# Residue replacements in a nanobody against a HicA family toxin

The target was a bacterial HicA family toxin from a type II toxin-antitoxin system.

Target sequence: MPAITPKKILKFLRRKGFYISRQSGSHMILHHEKDATKRVTIPIHNKDLKQGTLTSILKQAGIEKKEIFKRQ

Starting nanobody, numbered sequentially along the chain: QVQLVESGGGLVQAGGSLRLSCAASGYLSKDYVVGWFRQAPGKEREGVAAMFLSDDEPLYADSVKGRFTISRDKGKNTVYLQMDSLKPEDTATYYCAARNISLPLSEWTQWGQGTQVTVSS

Predicted structure:
């Protein structure tokens, strides 16, 4: 699984219809523009996401890991 | 396995109110999200509200903000949808659903049978 930063996963999630709703301390909280039942929490830092954190983000977003490996 | 049962649907005049209940048969941990969905004939099912049990944050679709309120019992086994200022376009079958965020796919795996809400003009 390739390394990905919070900035890159945020860019990917924006293409999937998520937007920043608020910042809570060291995290961004994202909501979905068309699905009132989706919320994603992303840490704010410049390092690669730990694999467990990335997995959690994708689960919250309802996105399979292989979708982030597709050419952009 | 958690089983979900909706109640509180019915026929109501436009401008009226209804309170839907979603009773869970098992423990809903803080890893769960409970959502309310609705589906009118000929339309796709849509999410209208959700509550994240980790921090009790409610989320609402734009079409129901300010009119609908999701809440839960302190015992954490029942979630409510208070529906005020009802309009004919709110007519639908309402479903409660739950998902555990620890599952491999973040999908709604527990669904109630649905309760009908009909709003007459």
């Amino acid at each position: 699984m390739p390394a990905i930063t919070p900035k890159k996963i945020l860019k990917f999630l924006r293409r999937k219809g998520f937007y920043i709703s608020r910042q809570s301390g060291s995290h961004m909280i994202l909501h979905h523009e068309k699905d009132a039942t989706k919320r994603v929490t992303i840490p704010i830092h410049n390092k690669d996401l730990k694999q467990g954190t990335l997995t959690s983000i994708l689960k919250q977003a309802g996105i399979e890991k292989k979708e982030i490996f597709k050419r952009q | 396995q958690v089983q979900l049962v909706e109640s509180g649907g019915g026929l109501v005049q436009a401008g009226g109110s209804l309170r839907l209940s979603c009773a869970a048969s098992g423990y809903l941990s803080k890893d769960y999200v409970v959502g309310w969905f609705r589906q009118a004939p000929g339309k796709e099912r849509e999410g209208v509200a959700a509550m994240f049990l980790s921090d009790d944050e409610p989320l609402y679709a734009d079409s129901v903000k300010g009119r609908f309120t999701i809440s839960r019992d302190k015992g954490k086994n029942t979630v409510y949808l208070q529906m005020d200022s009802l309009k004919p376009e709110d007519t639908a079958t309402y479903y409660c659903a739950a998902r555990n965020i620890s599952l491999p796919l973040s999908e709604w795996t527990q669904w109630g049978q649905g309760t009908q809400v009909t709003v007459s003009s």

All structures and binding effects here were computed, and only experiments could confirm them.

## Phe52→Leu and Ile101→Gly

Replacing Phe52 in the binder's CDR2 with leucine and Ile101 in CDR3 with glycine was predicted to diminish binding. Both side chains shrank, but neither nanobody could be placed reliably on the target, so contacts offered no explanation. The starting sequence remained the working design.

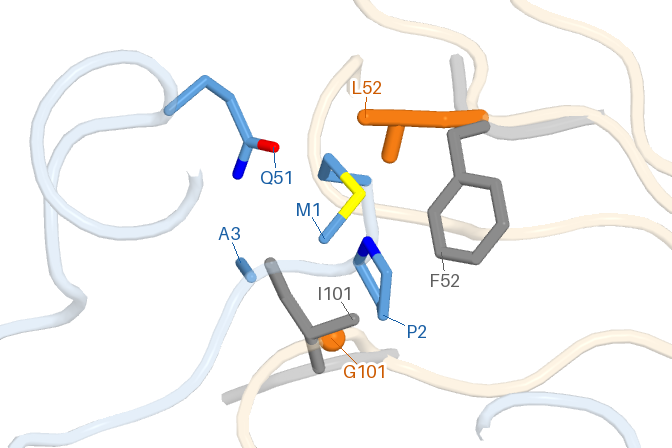
Phe52→Leu and Ile101→Gly, with old side chains in gray, new ones in orange, and target Met1, Pro2, Ala3 and Gln51 in blue. Only one of the repeated predictions is pictured each time, with dashes for its possible hydrogen bonds; some don't hold up in repeat predictions, and the text doesn't count them.

## Glu57→Arg and Pro104→Ala

Glu57→Arg in CDR2 and Pro104→Ala in CDR3 diminished predicted binding. One reversed a charge and the other relaxed a backbone constraint. With the binding mode uncertain before and after, the cause was unclear, and neither replacement was kept.

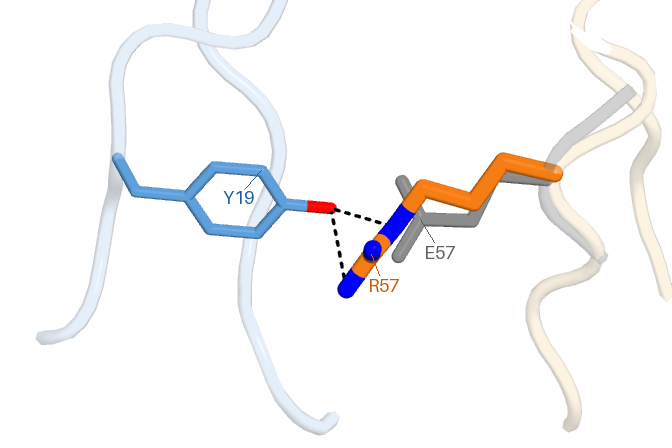
Glu57→Arg, shown with target Tyr19.

## Leu105→Val and Ser106→Asn

The CDR3 pair Leu105→Val and Ser106→Asn was predicted to boost binding, and both entered the working design. A well-defined complex now emerged. Binder Val105 lay against target Lys38 and Gln60 and made a main-chain hydrogen bond with target Lys59, while binder Asn106 only grazed target Lys38. The shorter valine may have let the backbones approach, although the replacements were not tested separately.

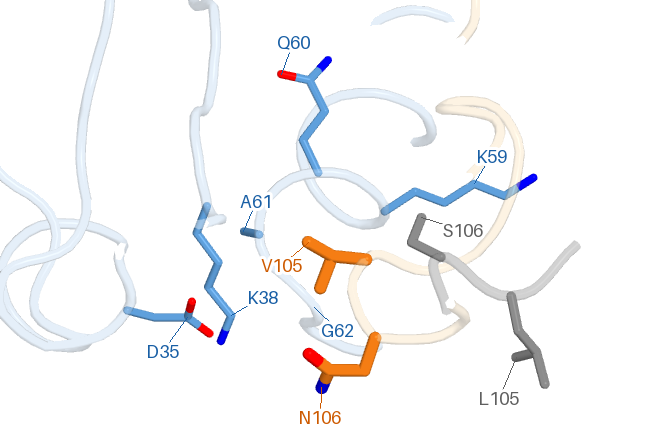
Leu105→Val and Ser106→Asn with target Lys38, Lys59, Gln60 and nearby residues.

## Ala50→Tyr and Trp108→Gln

This step combined Ala50→Tyr in CDR2 with Trp108→Gln in CDR3 and was predicted to diminish binding sharply. Both original residues had rested against target Thr37, and the variant had no dependable placement. A tyrosine ring may have been too large for the space alanine occupied. The pair was discarded.

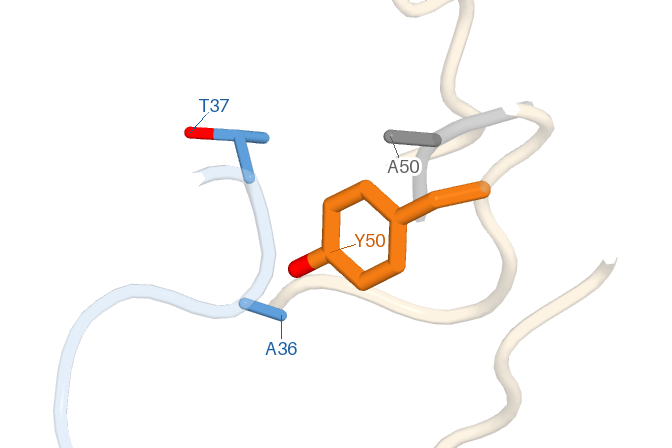
Ala50→Tyr beside target Ala36 and Thr37.

## Asp55→Glu and Trp108→Asp

With Asp55→Glu in CDR2 and Trp108→Asp in CDR3, predicted binding diminished greatly, so the working design stood. Binder Asp55 had formed salt bridges with target Arg22 and Arg39, and binder Trp108 had leaned on target Thr37. The new complex was uncertain. Glutamate kept the charge, suggesting that its extra length or the new acid at position 108 fitted poorly.

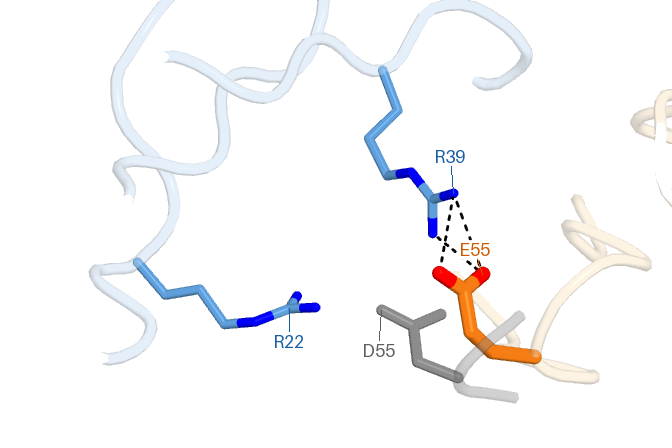
Asp55→Glu with target Arg22 and Arg39.

## Ser54→Asp and Asn106→Asp

Ser54→Asp in CDR2 and Asn106→Asp in CDR3 were predicted to diminish binding substantially and were dropped. The serine had lightly touched target Arg39, and the asparagine target Lys38. Acids might seem natural partners for those basic residues, yet no reliable complex resulted. The earlier contacts did not explain the loss.

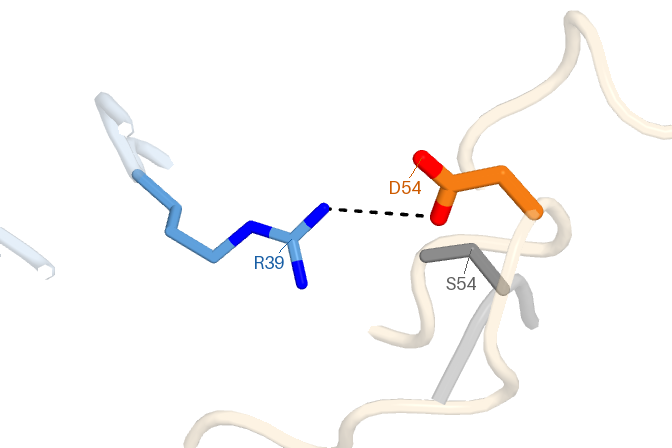
Ser54→Asp next to target Arg39.

## Ile101→Gln and Trp108→Gln

Introducing Ile101→Gln and Trp108→Gln into CDR3 was predicted to boost binding strongly, and both were carried forward. Binder Ile101 had lacked a consistent partner, whereas Gln101 brushed target Arg39, Lys59 and Gln60. Position 108 traded tryptophan's packing against target Thr37 for a hydrogen bond to the backbone of target Lys59, a role suited to glutamine's flexible amide.

The nanobody also shifted. Its Val33 met target Thr37, its Phe37 met target Asp35, and its Gly47 formed a main-chain hydrogen bond with target Lys34. In exchange, binder Glu57 lost a hydrogen bond to target His31, while binder Leu59 and Val105 left target Ala36 and Lys38, respectively. Gln108 had fared badly alongside Tyr50, so its effect probably depended on the accompanying replacement.

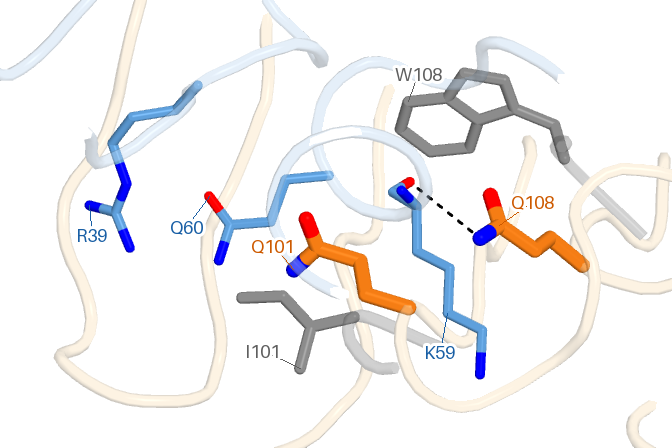
Trp108→Gln and Ile101→Gln with target Arg39, Lys59 and Gln60.

## Asp55→Ser and Arg99→Lys

Asp55→Ser in CDR2, paired with Arg99→Lys in CDR3, greatly diminished predicted binding and was rejected. The aspartate had formed a salt bridge with target Arg39, and the arginine had hydrogen-bonded to the target backbone at Thr37, Lys59 and Gln60. Serine lacks the charge and lysine the branched hydrogen-bonding head, so either could have accounted for the now uncertain placement.

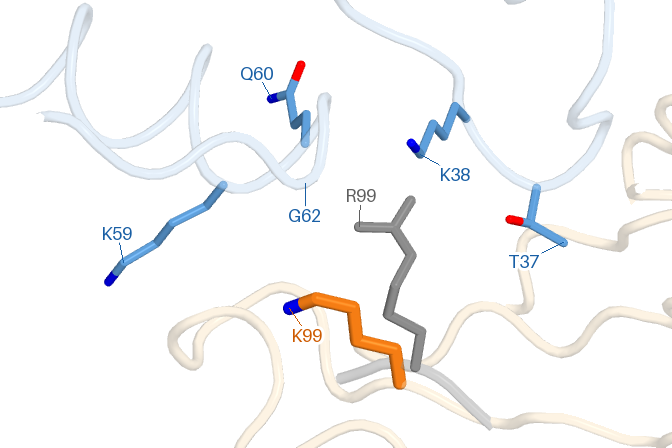
Arg99→Lys with target Thr37, Lys38, Lys59, Gln60 and Gly62.

## Val33→Tyr and Phe52→Val

Val33→Tyr in CDR1 and Phe52→Val in CDR2 were predicted to diminish binding severely, and neither was retained. Both original side chains had pressed against target Thr37, with the phenylalanine also covering target Arg39. Adding bulk at one site while removing it at the other may have spoiled that fit, as no clear binding mode remained.

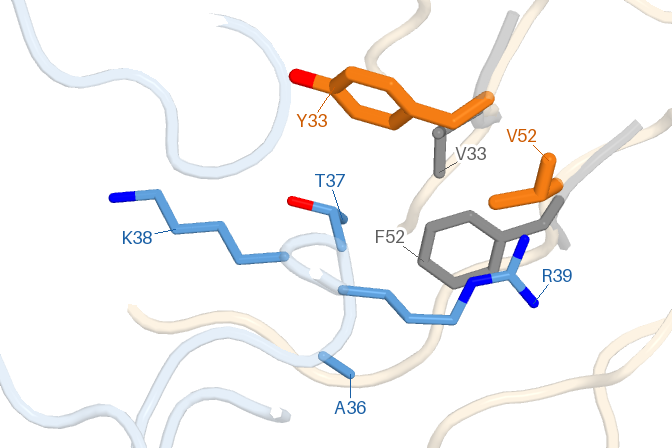
Val33→Tyr and Phe52→Val along the target stretch from Ala36 to Arg39.

## Asp55→Arg and Val105→Lys

After Asp55→Arg in CDR2 and Val105→Lys in CDR3, predicted binding was greatly diminished, and the working design stayed as it was. The variant could not be positioned reliably. Arginine plausibly repelled target Arg39, the aspartate's former partner, while lysine put a long, charged chain where valine had nestled against target Gly62, Ile63 and Glu64.

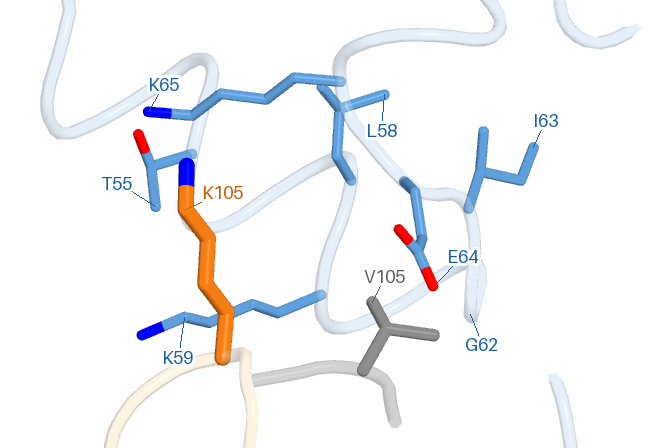
Val105→Lys with target residues including Gly62, Ile63 and Glu64.

## Gly35→Ser and Phe52→Leu

Together, Gly35→Ser in CDR1 and Phe52→Leu in CDR2 were predicted to diminish binding sharply and were set aside. The glycine had just reached target Thr37, and the phenylalanine had lain over target Thr37 and Arg39. The complex became ill-defined, perhaps because serine crowded the threonine or because leucine could not substitute for a flat ring.

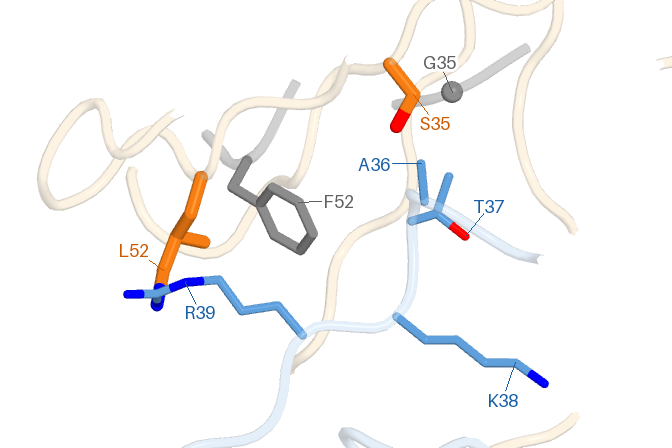
Phe52→Leu and Gly35→Ser with target Ala36, Thr37, Lys38 and Arg39.

## Arg99→Ile and Asn106→Ser

Arg99→Ile and Asn106→Ser, both in CDR3, boosted predicted binding and joined the working design. Position 99 gave up hydrogen bonds to the target backbone at Thr37, Lys59 and Gln60, and instead packed against target Thr37. Position 106, back to its starting serine, still only skimmed target Glu64. A nonpolar neighbor may have suited the threonine's methyl group, but the step did not isolate isoleucine's contribution.

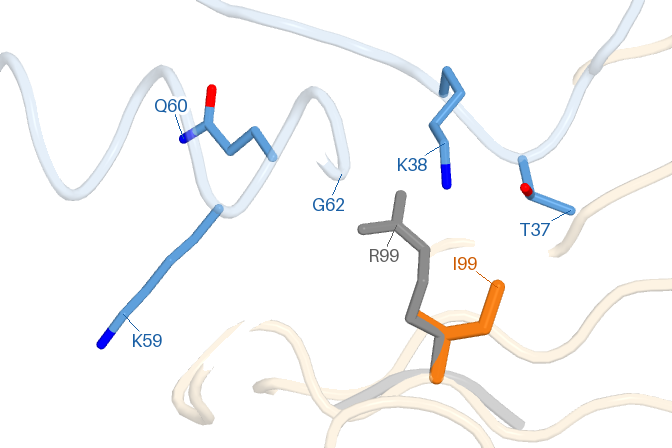
Arg99→Ile with target Thr37, Lys38, Lys59, Gln60 and Gly62.

## Phe52→Tyr and Val105→Thr

Phe52→Tyr in CDR2 and Val105→Thr in CDR3 were predicted to diminish binding greatly and were not adopted. Tyrosine preserved the packing against target Thr37 and Arg39 and added hydrogen bonds to the target backbone from Ala36 to Arg39. Binder Glu46 and Ala50 also gained contact with target Lys34 and Ala36, respectively.

However, binder Thr105 held on to target Gly62 without reaching Ile63 or Glu64, and binder Ser54 lost its hydrogen bond to target Arg39. Those losses, or the cost of burying hydroxyl groups, may have outweighed the gains.

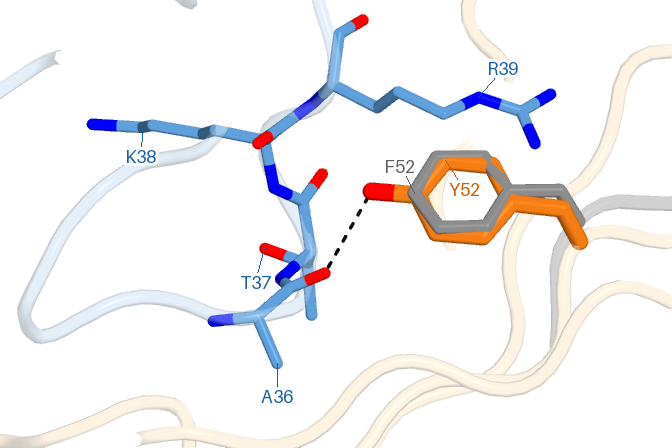
Phe52→Tyr beside target residues Ala36 through Arg39.

## Gly35→Asn and Leu103→Tyr

Combining Gly35→Asn in CDR1 with Leu103→Tyr in CDR3 diminished predicted binding severely, leaving the working design unchanged. The glycine had made only faint contact with target Thr37, as had the leucine with target Lys59. No trustworthy placement survived. As with serine earlier, position 35 may have lacked room for a side chain, though tyrosine could also have contributed.

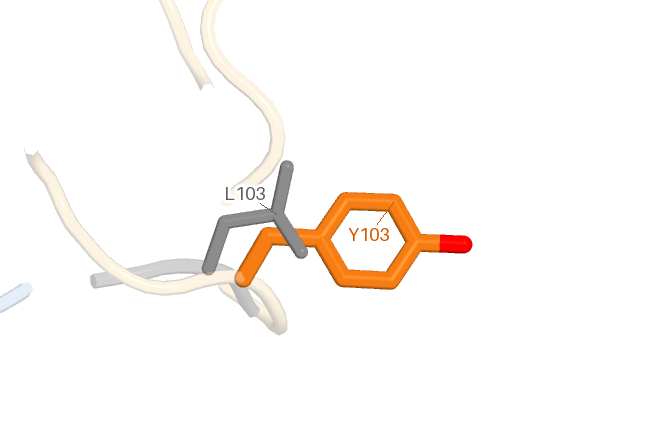
Leu103→Tyr, with no target residue near enough to be drawn.

## Leu103→Phe and Ser106→Ile

In CDR3, Leu103→Phe and Ser106→Ile were predicted to diminish binding substantially and were discarded. Their glancing contacts with target Lys59 and Glu64 gave way to firmer packing, phenylalanine against target Thr55 and isoleucine against target Lys59. Binder Ala50 also reached target Ala36. Yet binder Val33, Phe37 and Gly47 lost their respective contacts with target Thr37, Asp35 and Lys34, suggesting that the extra CDR3 packing came at that loop's expense.

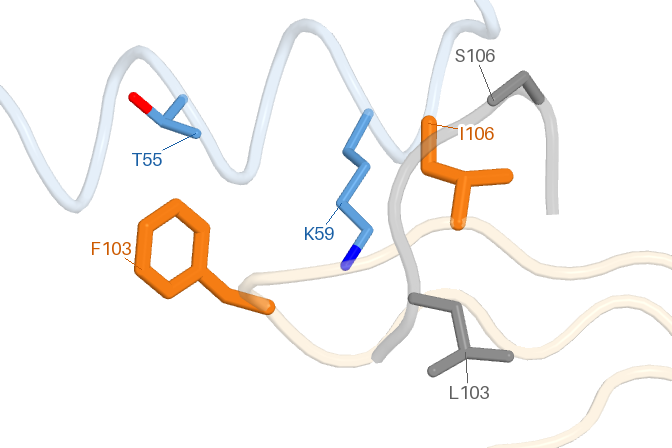
Leu103→Phe and Ser106→Ile with target Thr55 and Lys59.

## Phe52→Tyr and Glu57→Asp

The CDR2 replacements Phe52→Tyr and Glu57→Asp sharply diminished predicted binding and were not kept. Tyrosine hydrogen-bonded to the backbone of target Thr37 and Arg39 but packed only against the latter. The shorter acid retained the salt bridge to target Arg39 and lost that to target Arg22, probably for lack of reach. Binder Val33, Phe37 and Gly47 again lost their contacts with target Thr37, Asp35 and Lys34.

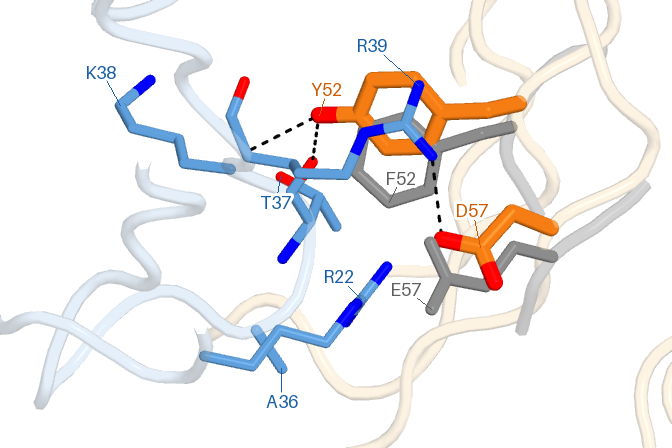
Phe52→Tyr and Glu57→Asp with target Arg22 and Ala36 through Arg39.

## Asp55→Val and Gln101→Ser

Asp55→Val in CDR2 and Gln101→Ser in CDR3 were predicted to diminish binding heavily, so both were dropped. The binding mode became uncertain. Valine could not reproduce the salt bridge to target Arg39, which seemed a likelier cause than shortening a glutamine that had merely brushed target Thr37, Lys59 and Gln60, but the effects were not separated.

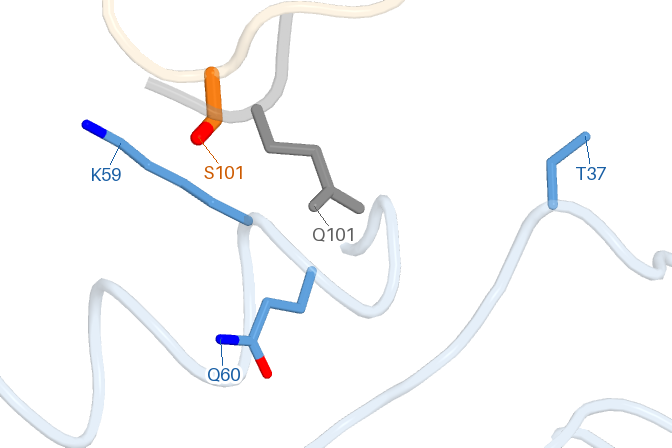
Gln101→Ser with target Thr37, Lys59 and Gln60.

## Ala50→Ser and Phe52→Val

With Ala50→Ser and Phe52→Val in CDR2, predicted binding diminished greatly, and the pair was rejected. Both original residues had offered nonpolar surfaces to target Thr37, and the ring had also covered target Arg39. Making that patch smaller and more polar may explain why no convincing complex formed.

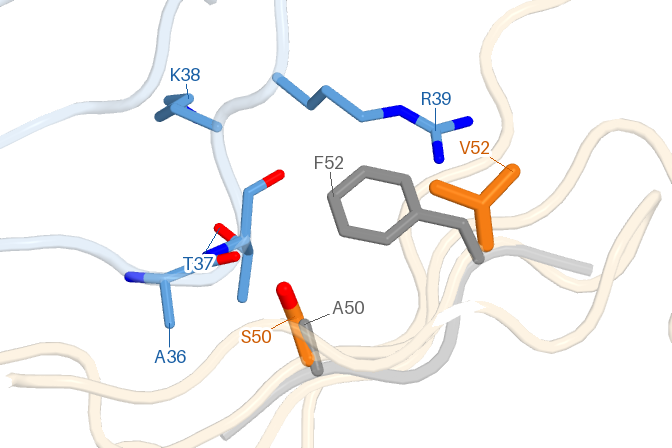
Phe52→Val and Ala50→Ser with target Ala36, Thr37, Lys38 and Arg39.

## Ala50→Thr and Gln108→Pro

Ala50→Thr in CDR2 and Gln108→Pro in CDR3 were predicted to diminish binding steeply and were not carried forward. The nanobody's placement was unresolved. Threonine may have crowded alanine's spot against target Thr37, while proline constrained the loop and lacked glutamine's means of hydrogen-bonding to the backbone of target Lys59.

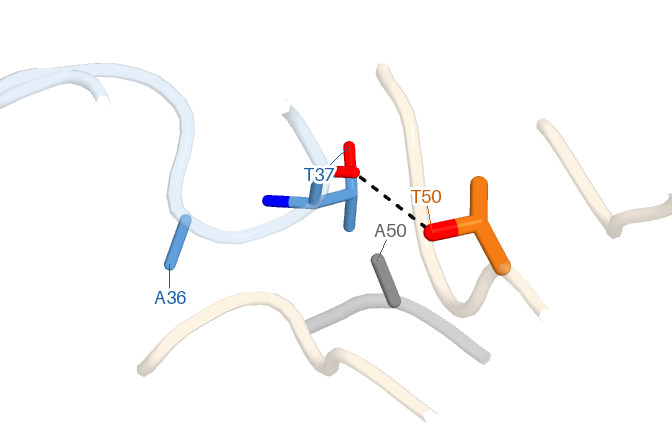
Ala50→Thr beside target Ala36 and Thr37.

## The design with Arg99→Ile, Ile101→Gln, Leu105→Val and Trp108→Gln

The best design overall carried these four CDR3 replacements, with position 106 restored to serine. Together they were predicted to boost binding greatly over the starting nanobody, and they gave a confidently modelled interface.

Final sequence: QVQLVESGGGLVQAGGSLRLSCAASGYLSKDYVVGWFRQAPGKEREGVAAMFLSDDEPLYADSVKGRFTISRDKGKNTVYLQMDSLKPEDTATYYCAAINQSLPVSEQTQWGQGTQVTVSS

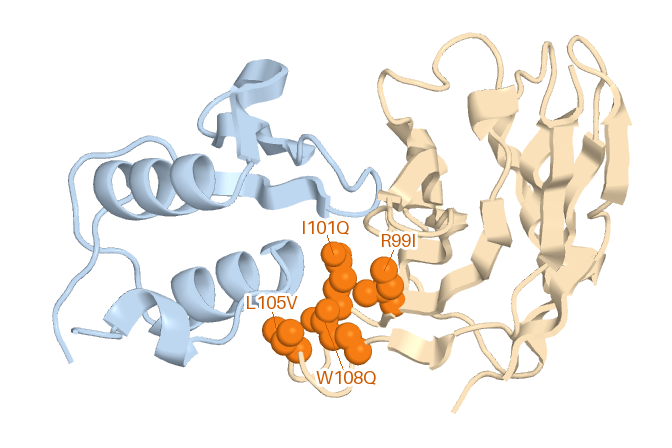
The whole complex, with the target in pale blue, the binder in pale orange and side chains that differ from the start as orange spheres.

The predictions favored a largely nonpolar cradle around target Thr37, built from binder Val33, Phe37, Ala50, Phe52 and Ile99, with the binder's Gly47 backbone bonded to target Lys34 and Ala36. They also favored acids facing the target's arginines: binder Asp55 paired with target Arg39, and the longer Glu57 with target Arg22 and Arg39. Binder Ser54 hydrogen-bonded to target Arg39, and binder Leu59 packed against target His31 and Arg39. In CDR3, the preferred arrangement set compact, nonpolar Val105 against target Gly62 to Glu64, with binder Ser102 and Gln108 hydrogen-bonding to target Lys59.

Because replacements came in pairs, lessons about single positions remained inferences. Within that limit, the predictions favored keeping binder positions 35 and 50 small, position 52 as phenylalanine and position 55 as aspartate. They argued against polar side chains at 105, aromatic ones at 103, and new contacts gained by loosening the hold on the target loop from Lys34 to Thr37.